# Nanobody mutations against a Pseudomonas AHH domain-containing protein

The target is an AHH domain-containing protein from Pseudomonas.

Target sequence: MNRNLGGIKYDNLQAHHIIPEEVWKENITFLGDIGIGGNMDHKENGVLMPDSPAKANQMRRQFYHCGSHAAYSKEVQEEIDAIASDYYDNDITKEQARQRISAIQSRNRALLKSPAIPGLSPVRLS

Starting nanobody sequence: EVQLVESGGGLVQAGGFLRLSCELRGSIFSIFLMAWFRQAPGKEREFVAGMRLNTDYAEFVKGRFTISRDNAKSTVYLQMSSLKPEDTAIYFCARGYLGTTDLGPDDMKYWGRGTQVTVSS

Predicted structure:
């Protein structure tokens, strides 16, 4: 993943899967059926994250990733479940499903890259 | 189970003040858009105020209502001032889908049961 993000010189940065690895693997059949099963490590699914409050402050970022993030993963899983349901019910096409996955990735990248809010301490992604 | 618990509603005279509170339970709070909507009898539910990083207000409440949040308490607030009889409604707290910045009712994933605000003339 770091190679696909143009891995940079900051030693305490982490490449982060926007759709987490455990969520991707749980949904590998669906993601494969819509033609993107191999894309887990593509740049569209990645973002560099601070790994501590100190690094978040240095990078002027609101969120940092250290340890597990079960609540984040649960939200992503539920959204993918809804897309999969619509796809297998023939309510959307493969292309529409791919576009909705891409929208999750774009929206969540923007969230994860949120600038620091003055007066608010960095928040661990949970 | 995700729950939104509103409080602070009641009966108040025109020109008065109220502070609504909404606690998010069973979910991480700080990464989500939190919003207030209201619904008067016989009318559609309408956006009032929202906050994730930036604040947004409906035009009809600008200058009178202030949204704020306390991440340590997982609580969003609506400070209401200069209240008018037309502000009478059930006020609902809502939490958006992860990453959303849109402010429509369809952009909200969870809803509270609402708290009544009644402004007498």
């Amino acid at each position: 993943m770091n190679r696909n993000l143009g891995g940079i010189k900051y030693d305490n940065l982490q490449a982060h899967h926007i759709i987490p690895e455990e969520v991707w693997k749980e949904n590998i059949t669906f993601l494969g059926d819509i033609g993107i099963g191999g894309n887990m490590d593509h740049k569209e699914n990645g973002v560099l994250m601070p790994d501590s409050p100190a690094k978040a402050n240095q990078m002027r970022r609101q969120f940092y990733h250290c340890g597990s993030h079960a609540a984040y993963s649960k939200e992503v899983q539920e959204e993918i479940d809804a897309i999969a349901s619509d796809y297998y019910d023939n309510d959307i096409t493969k292309e529409q499903a791919r576009q909705r996955i891409s929208a999750i990735q774009s929206r969540n990248r923007a969230l994860l890259k949120s600038p620091a809010i003055p007066g608010l301490s960095p928040v661990r992604l949970s | 189970e995700v729950q939104l618990v509103e409080s602070g509603g009641g009966l108040v005279q025109a020109g008065g003040f109220l502070r609504l509170s909404c606690e998010l339970r069973g979910s991480i709070f700080s990464i989500f858009l939190m919003a207030w909507f209201r619904q008067a009898p016989g009318k559609e539910r309408e956006f009032v105020a929202g906050m994730r990083l930036n604040t947004d207000y409906a035009e009809f409440v600008k200058g009178r209502f202030t949204i704020s949040r306390d991440n340590a308490k997982s609580t969003v607030y609506l400070q209401m001032s200069s209240l008018k009889p037309e502000d009478t409604a059930i006020y609902f707290c809502a939490r958006g889908y992860l990453g959303t910045t849109d402010l429509g009712p369809d952009d909200m994933k969870y809803w509270g049961r609402g708290t009544q605000v009644t402004v007498s003339s």

Every structure and every effect on binding here is a computational prediction, not a measurement.

## CDR1 and CDR3 around target F63 and E75

With S30I, F32T and Y110F, does the binder become less sticky toward the target?

Result: No, it is predicted to become far stickier. In CDR1, S30 only grazes target V123, whereas I30 nestles against target F63, L120 and V123, a hydrophobic patch suited to isoleucine. T32 gives up F32's contact with target E75, while CDR3's F110 gains one. The new hydrophobic packing may explain the gain, but no mutation is tested alone. This design becomes the baseline, the best so far, on which the next is built.

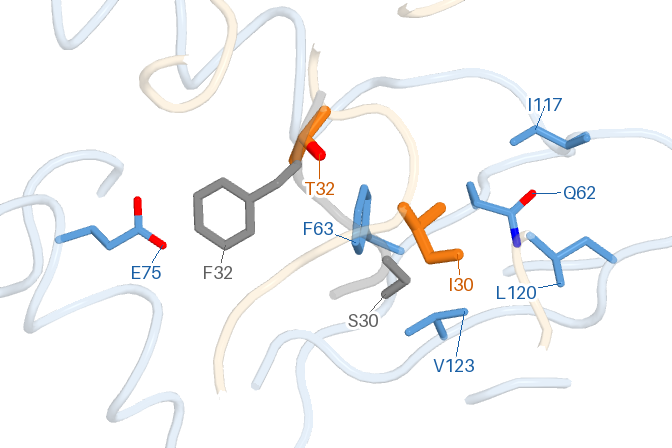
S30I and F32T near target F63, E75, L120 and V123, with old side chains gray, new ones orange and target residues blue. These views use one predicted model apiece and draw its polar contacts as dashes; the text counts only contacts that most of the models share.

What happens to binding with I31W, R95K and Y97E?

Result: It likely drops steeply, and no reliable complex is predicted. In the baseline, CDR1's I31 meets target Q62, L111, S114 and I117. In CDR3, R95 forms a salt bridge with target E75, and Y97 rests against target E79. Tryptophan may crowd its site, and E97 may repel the target's glutamates. The baseline stays.

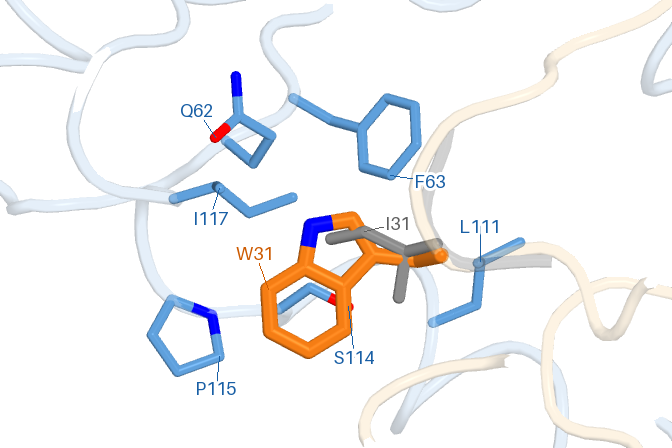
I31W laid onto the earlier design's pose, near target Q62, L111, S114 and I117.

Which label fits S27A: beneficial, detrimental or neutral?

Result: Beneficial, by prediction. CDR1's S27 hydrogen-bonds to target E75, while alanine, lacking the hydroxyl, only brushes it. The contacts do not explain the gain. S27A joins the baseline.

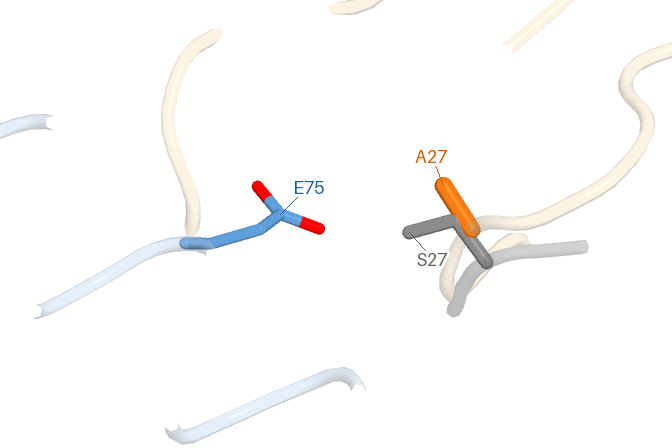
S27A beside target E75.

## Hydrophobic contacts at binder positions 30 and 98

Suppose I30Y, L98P and G99Y are present. Does the nanobody become a poorer binder?

Result: Yes, a far poorer one is predicted, with no dependable placement on the target. Baseline I30 lies against target F63 and L120. CDR3's L98 contacts target Y72, E75 and L111, and its backbone hydrogen-bonds to target R107. Proline could distort that backbone, and the tyrosines may be too large, especially in place of the tiny G99. None is kept.

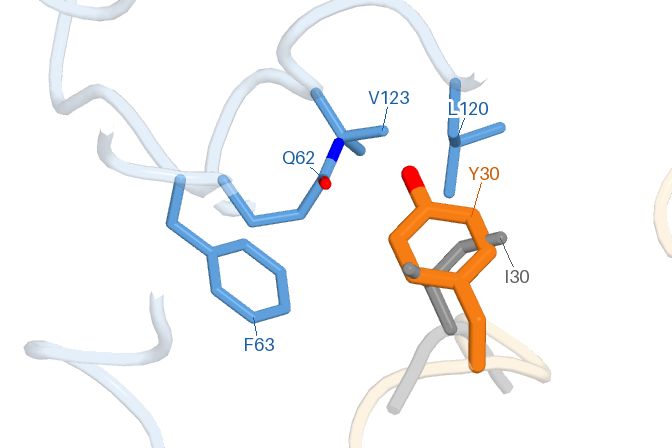
I30Y laid onto the earlier design's pose, near target Q62, F63, L120 and V123.

Does L98F leave binding intact?

Result: No, it impairs predicted binding. Phenylalanine retains leucine's partners and backbone hydrogen bond and also reaches target N108, while binder K109 loses its packing against target E75. The rigid ring may fit between these helices less comfortably than leucine, despite reaching farther. L98 stays.

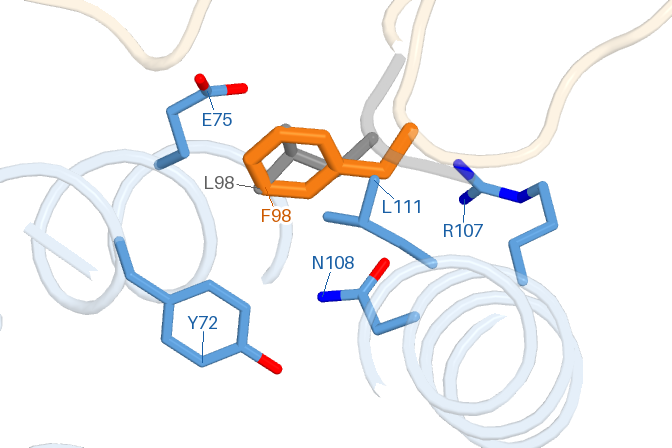
L98F among target Y72, E75, R107, N108 and L111.

With I30F, does the binder become less sticky?

Result: Yes, less sticky in the prediction. F30 keeps target F63 and L120 and adds Q62 and V123, while binder K109 trades packing on target E75 for a salt bridge and a hydrogen bond to its backbone. These added contacts do not explain the decline, though the patch may prefer an aliphatic shape. I30 stays.

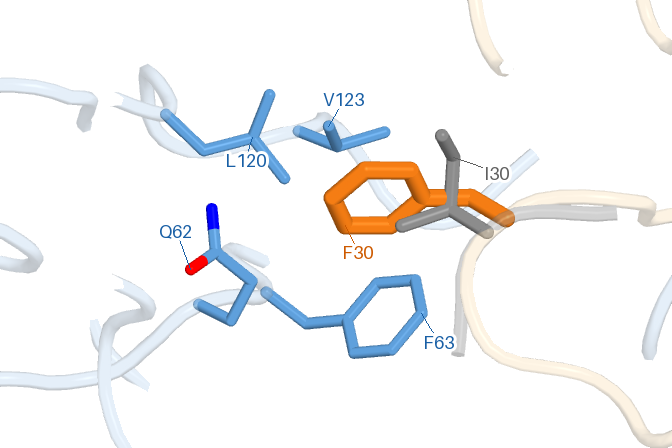
I30F among target Q62, F63, L120 and V123.

What happens to binding with I28Y, L98I and G99F?

Result: It likely falls sharply, and the modelled complex is uncertain. CDR1's I28 ordinarily sits against target F63 and Y72, while G99 skims target R107 and L111. Aromatic replacements could overfill both sites, and isoleucine at 98 branches closer to the backbone that bonds to target R107. These effects cannot be separated, and the baseline holds.

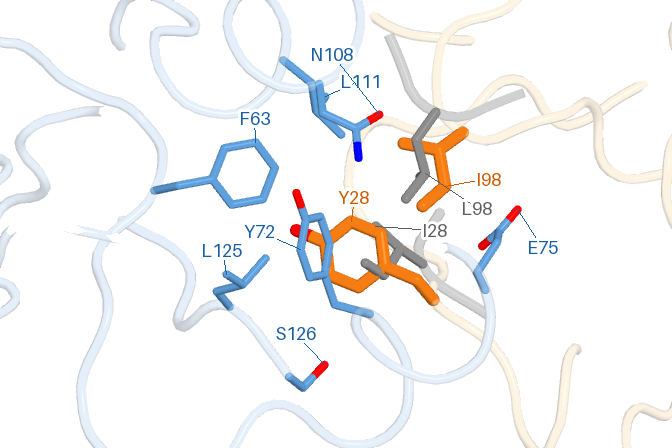
I28Y and L98I near target F63, Y72, E75, N108 and L111.

## CDR1 against the target's loops

Is I31S beneficial, detrimental or neutral?

Result: Beneficial, as computed. I31 touches target Q62, L111, S114 and I117, whereas the smaller serine settles against target F63. Binder I30 swaps target F63 for Q62, and CDR2's R52 gains hydrogen bonds to target S114 and the backbone of A110. Shrinking this side chain plausibly makes room for those bonds. I31S joins the baseline.

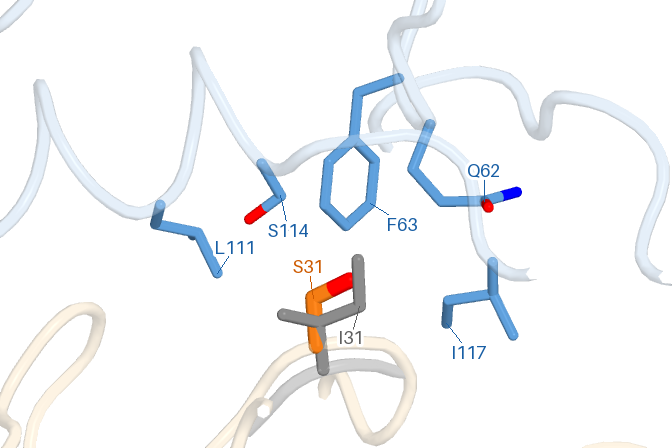
I31S near target Q62, F63, L111, S114 and I117.

Suppose S31W is present. Is the nanobody a poorer binder?

Result: Yes, it is predicted to be much poorer. Tryptophan spreads across target Q62, F63, S114, P115 and I117 and hydrogen-bonds to the P115 backbone. However, binder R52 loses its hydrogen bonds, and binder L53 leaves target P115. The large ring appears to gain contacts at its neighbours' expense. S31 stays.

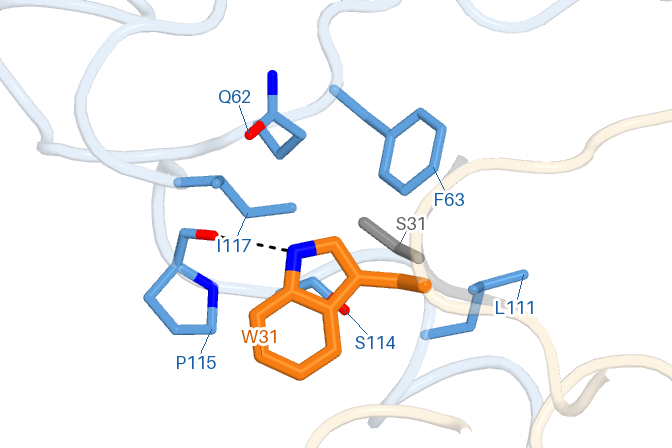
S31W near target Q62, F63, S114, P115 and I117.

Does I28D leave binding intact?

Result: No, it severely impairs modelled binding. Isoleucine's contact with the rings of target F63 and Y72 disappears, and aspartate only grazes target S126. Binder R52 and K109 also lose hydrogen bonds to the target backbone. A charged group, costly to strip of water, probably suits this aromatic surface poorly. I28 stays.

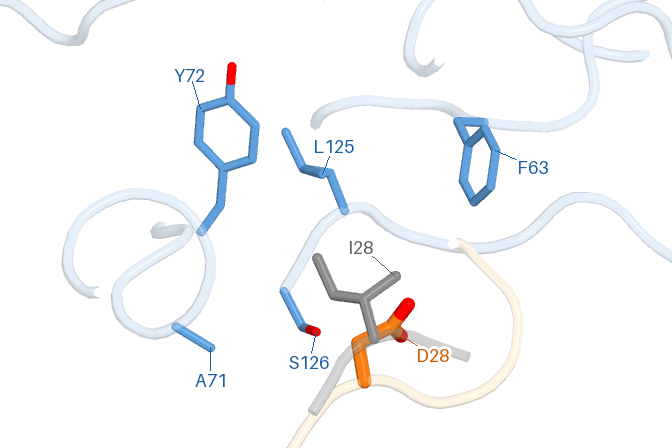
I28D near target F63, Y72 and S126.

With I30L, S31F and G99D, does the binder become less sticky?

Result: Yes, far less sticky by prediction, with no trustworthy bound arrangement. Baseline I30 contacts target Q62, L120 and V123, and leucine could alter that fit. F31 may crowd the site where serine meets target F63, while D99 adds charge and restricts the backbone near target A110 and L111. Any could contribute, and none is kept.

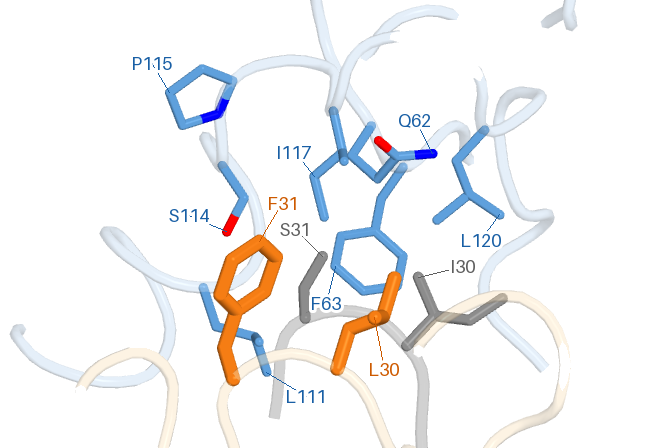
I30L and S31F near target Q62, F63, S114 and L120.

## CDR3, CDR2 and the target's helical face

What happens to binding with R95G, Y97L and K109L?

Result: It likely goes down a long way, and the prediction finds no convincing complex. In the baseline's CDR3, R95 pairs with target E75, K109 with target E75 and E78, and Y97 leans on target E79. Removing positive charges opposite this acidic stretch is a plausible cause, although losing the tyrosine ring may also matter. The baseline is unchanged.

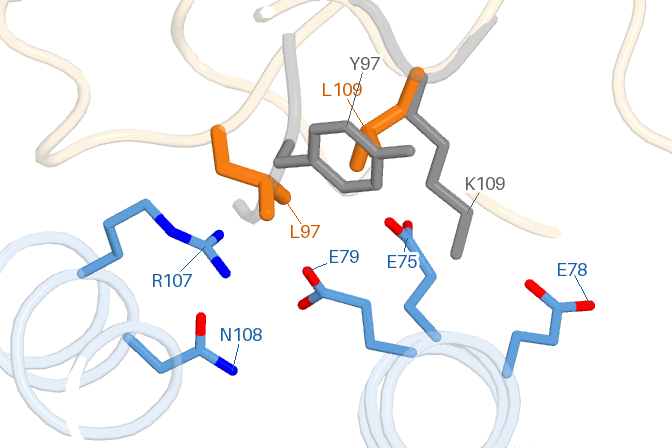
K109L and Y97L laid onto the earlier design's pose, near target E75, E78 and E79.

Which label fits M34L, L53T and K109A together: beneficial, detrimental or neutral?

Result: Strongly detrimental, as modelled. A109 still touches target E75 but loses lysine's salt bridges and hydrogen bond. CDR2's T53 loses leucine's contact with target P115, and CDR1 position 34 has no lasting target contact either way. Binder Y97 gains a hydrogen bond to target E78, apparently too little compensation. Lost charge pairing may contribute, but it is not isolated. The baseline stands.

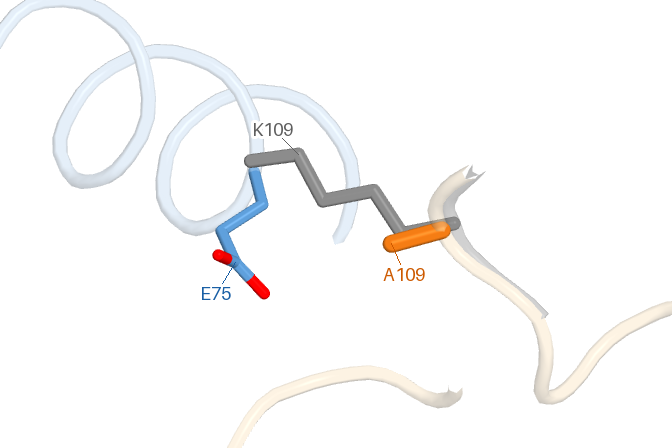
K109A beside target E75, with the old binder laid onto the new pose.

Suppose I30V, L98R and G99L are present. Does the nanobody bind more poorly?

Result: Yes, it is expected to bind far more poorly, and its position on the target is unresolved. Valine shortens the side chain facing target L120 and V123. Arginine brings charge to leucine's site by target Y72 and L111, near the positive R107, and L99 adds bulk where glycine has none. Each could hurt, and none carries forward.

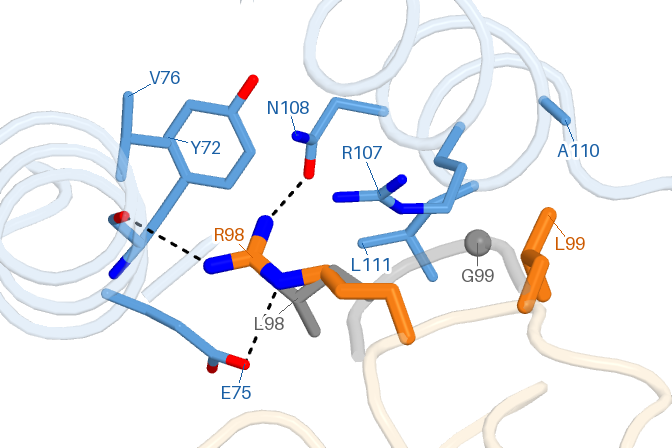
L98R and G99L near target Y72, E75, R107, A110 and L111.

Do I30L, L53V and L98M leave binding intact?

Result: No, they greatly impair predicted binding. L30 keeps target L120 and V123 but loses Q62, and V53 no longer reaches target P115. M98 retains leucine's contacts and adds target N108. Binder S31 exchanges target F63 for a hydrogen bond to target S114, while binder R52 loses its hydrogen bonds. Even conservative mutations, when combined, seem able to upset the fit. The baseline remains.

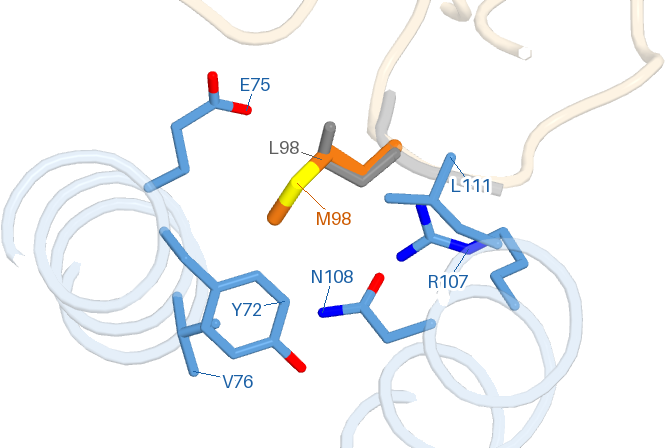
L98M among target Y72, E75, R107, N108 and L111.

## The whole interface

The best design carries S27A, S30I, I31S, F32T and Y110F. It is predicted to bind far better than the starting nanobody, through a confidently modelled interface.

Final sequence: EVQLVESGGGLVQAGGFLRLSCELRGAIFISTLMAWFRQAPGKEREFVAGMRLNTDYAEFVKGRFTISRDNAKSTVYLQMSSLKPEDTAIYFCARGYLGTTDLGPDDMKFWGRGTQVTVSS

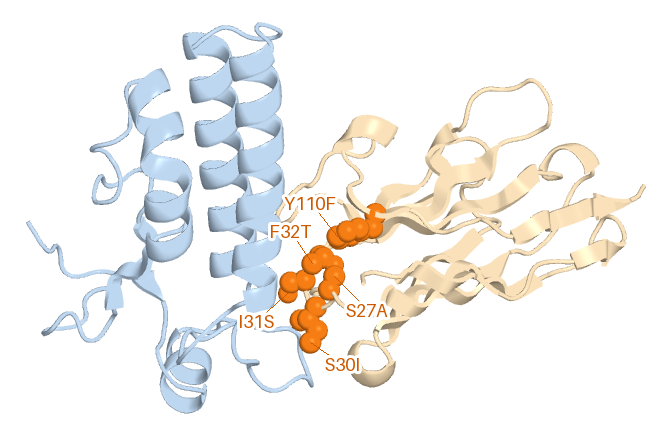
The final complex, with the target pale blue, the binder pale orange and side chains that differ from the start as orange spheres.

The predictions favor aliphatic binder side chains on the target's hydrophobic patches: I28 against F63 and Y72, I30 against L120 and V123, and L98 against Y72 and L111, with its backbone bonded to R107. They also favor small residues at binder positions 27 and 31. Serine at 31 appears to let binder R52 bond to target A110 and S114, while binder L53 meets target P115.

Opposite the target's acidic E75, E78 and E79, the favored binder keeps positive R95 and K109, with aromatic Y97 and F110 alongside. Support for these residues, and for L53 and G99, comes only from combined mutations.

In the binder, the predictions advise against aspartate at 28, phenylalanine at 30 or 98, and bulk at 31. A larger side chain can touch more of this target and still lower predicted binding.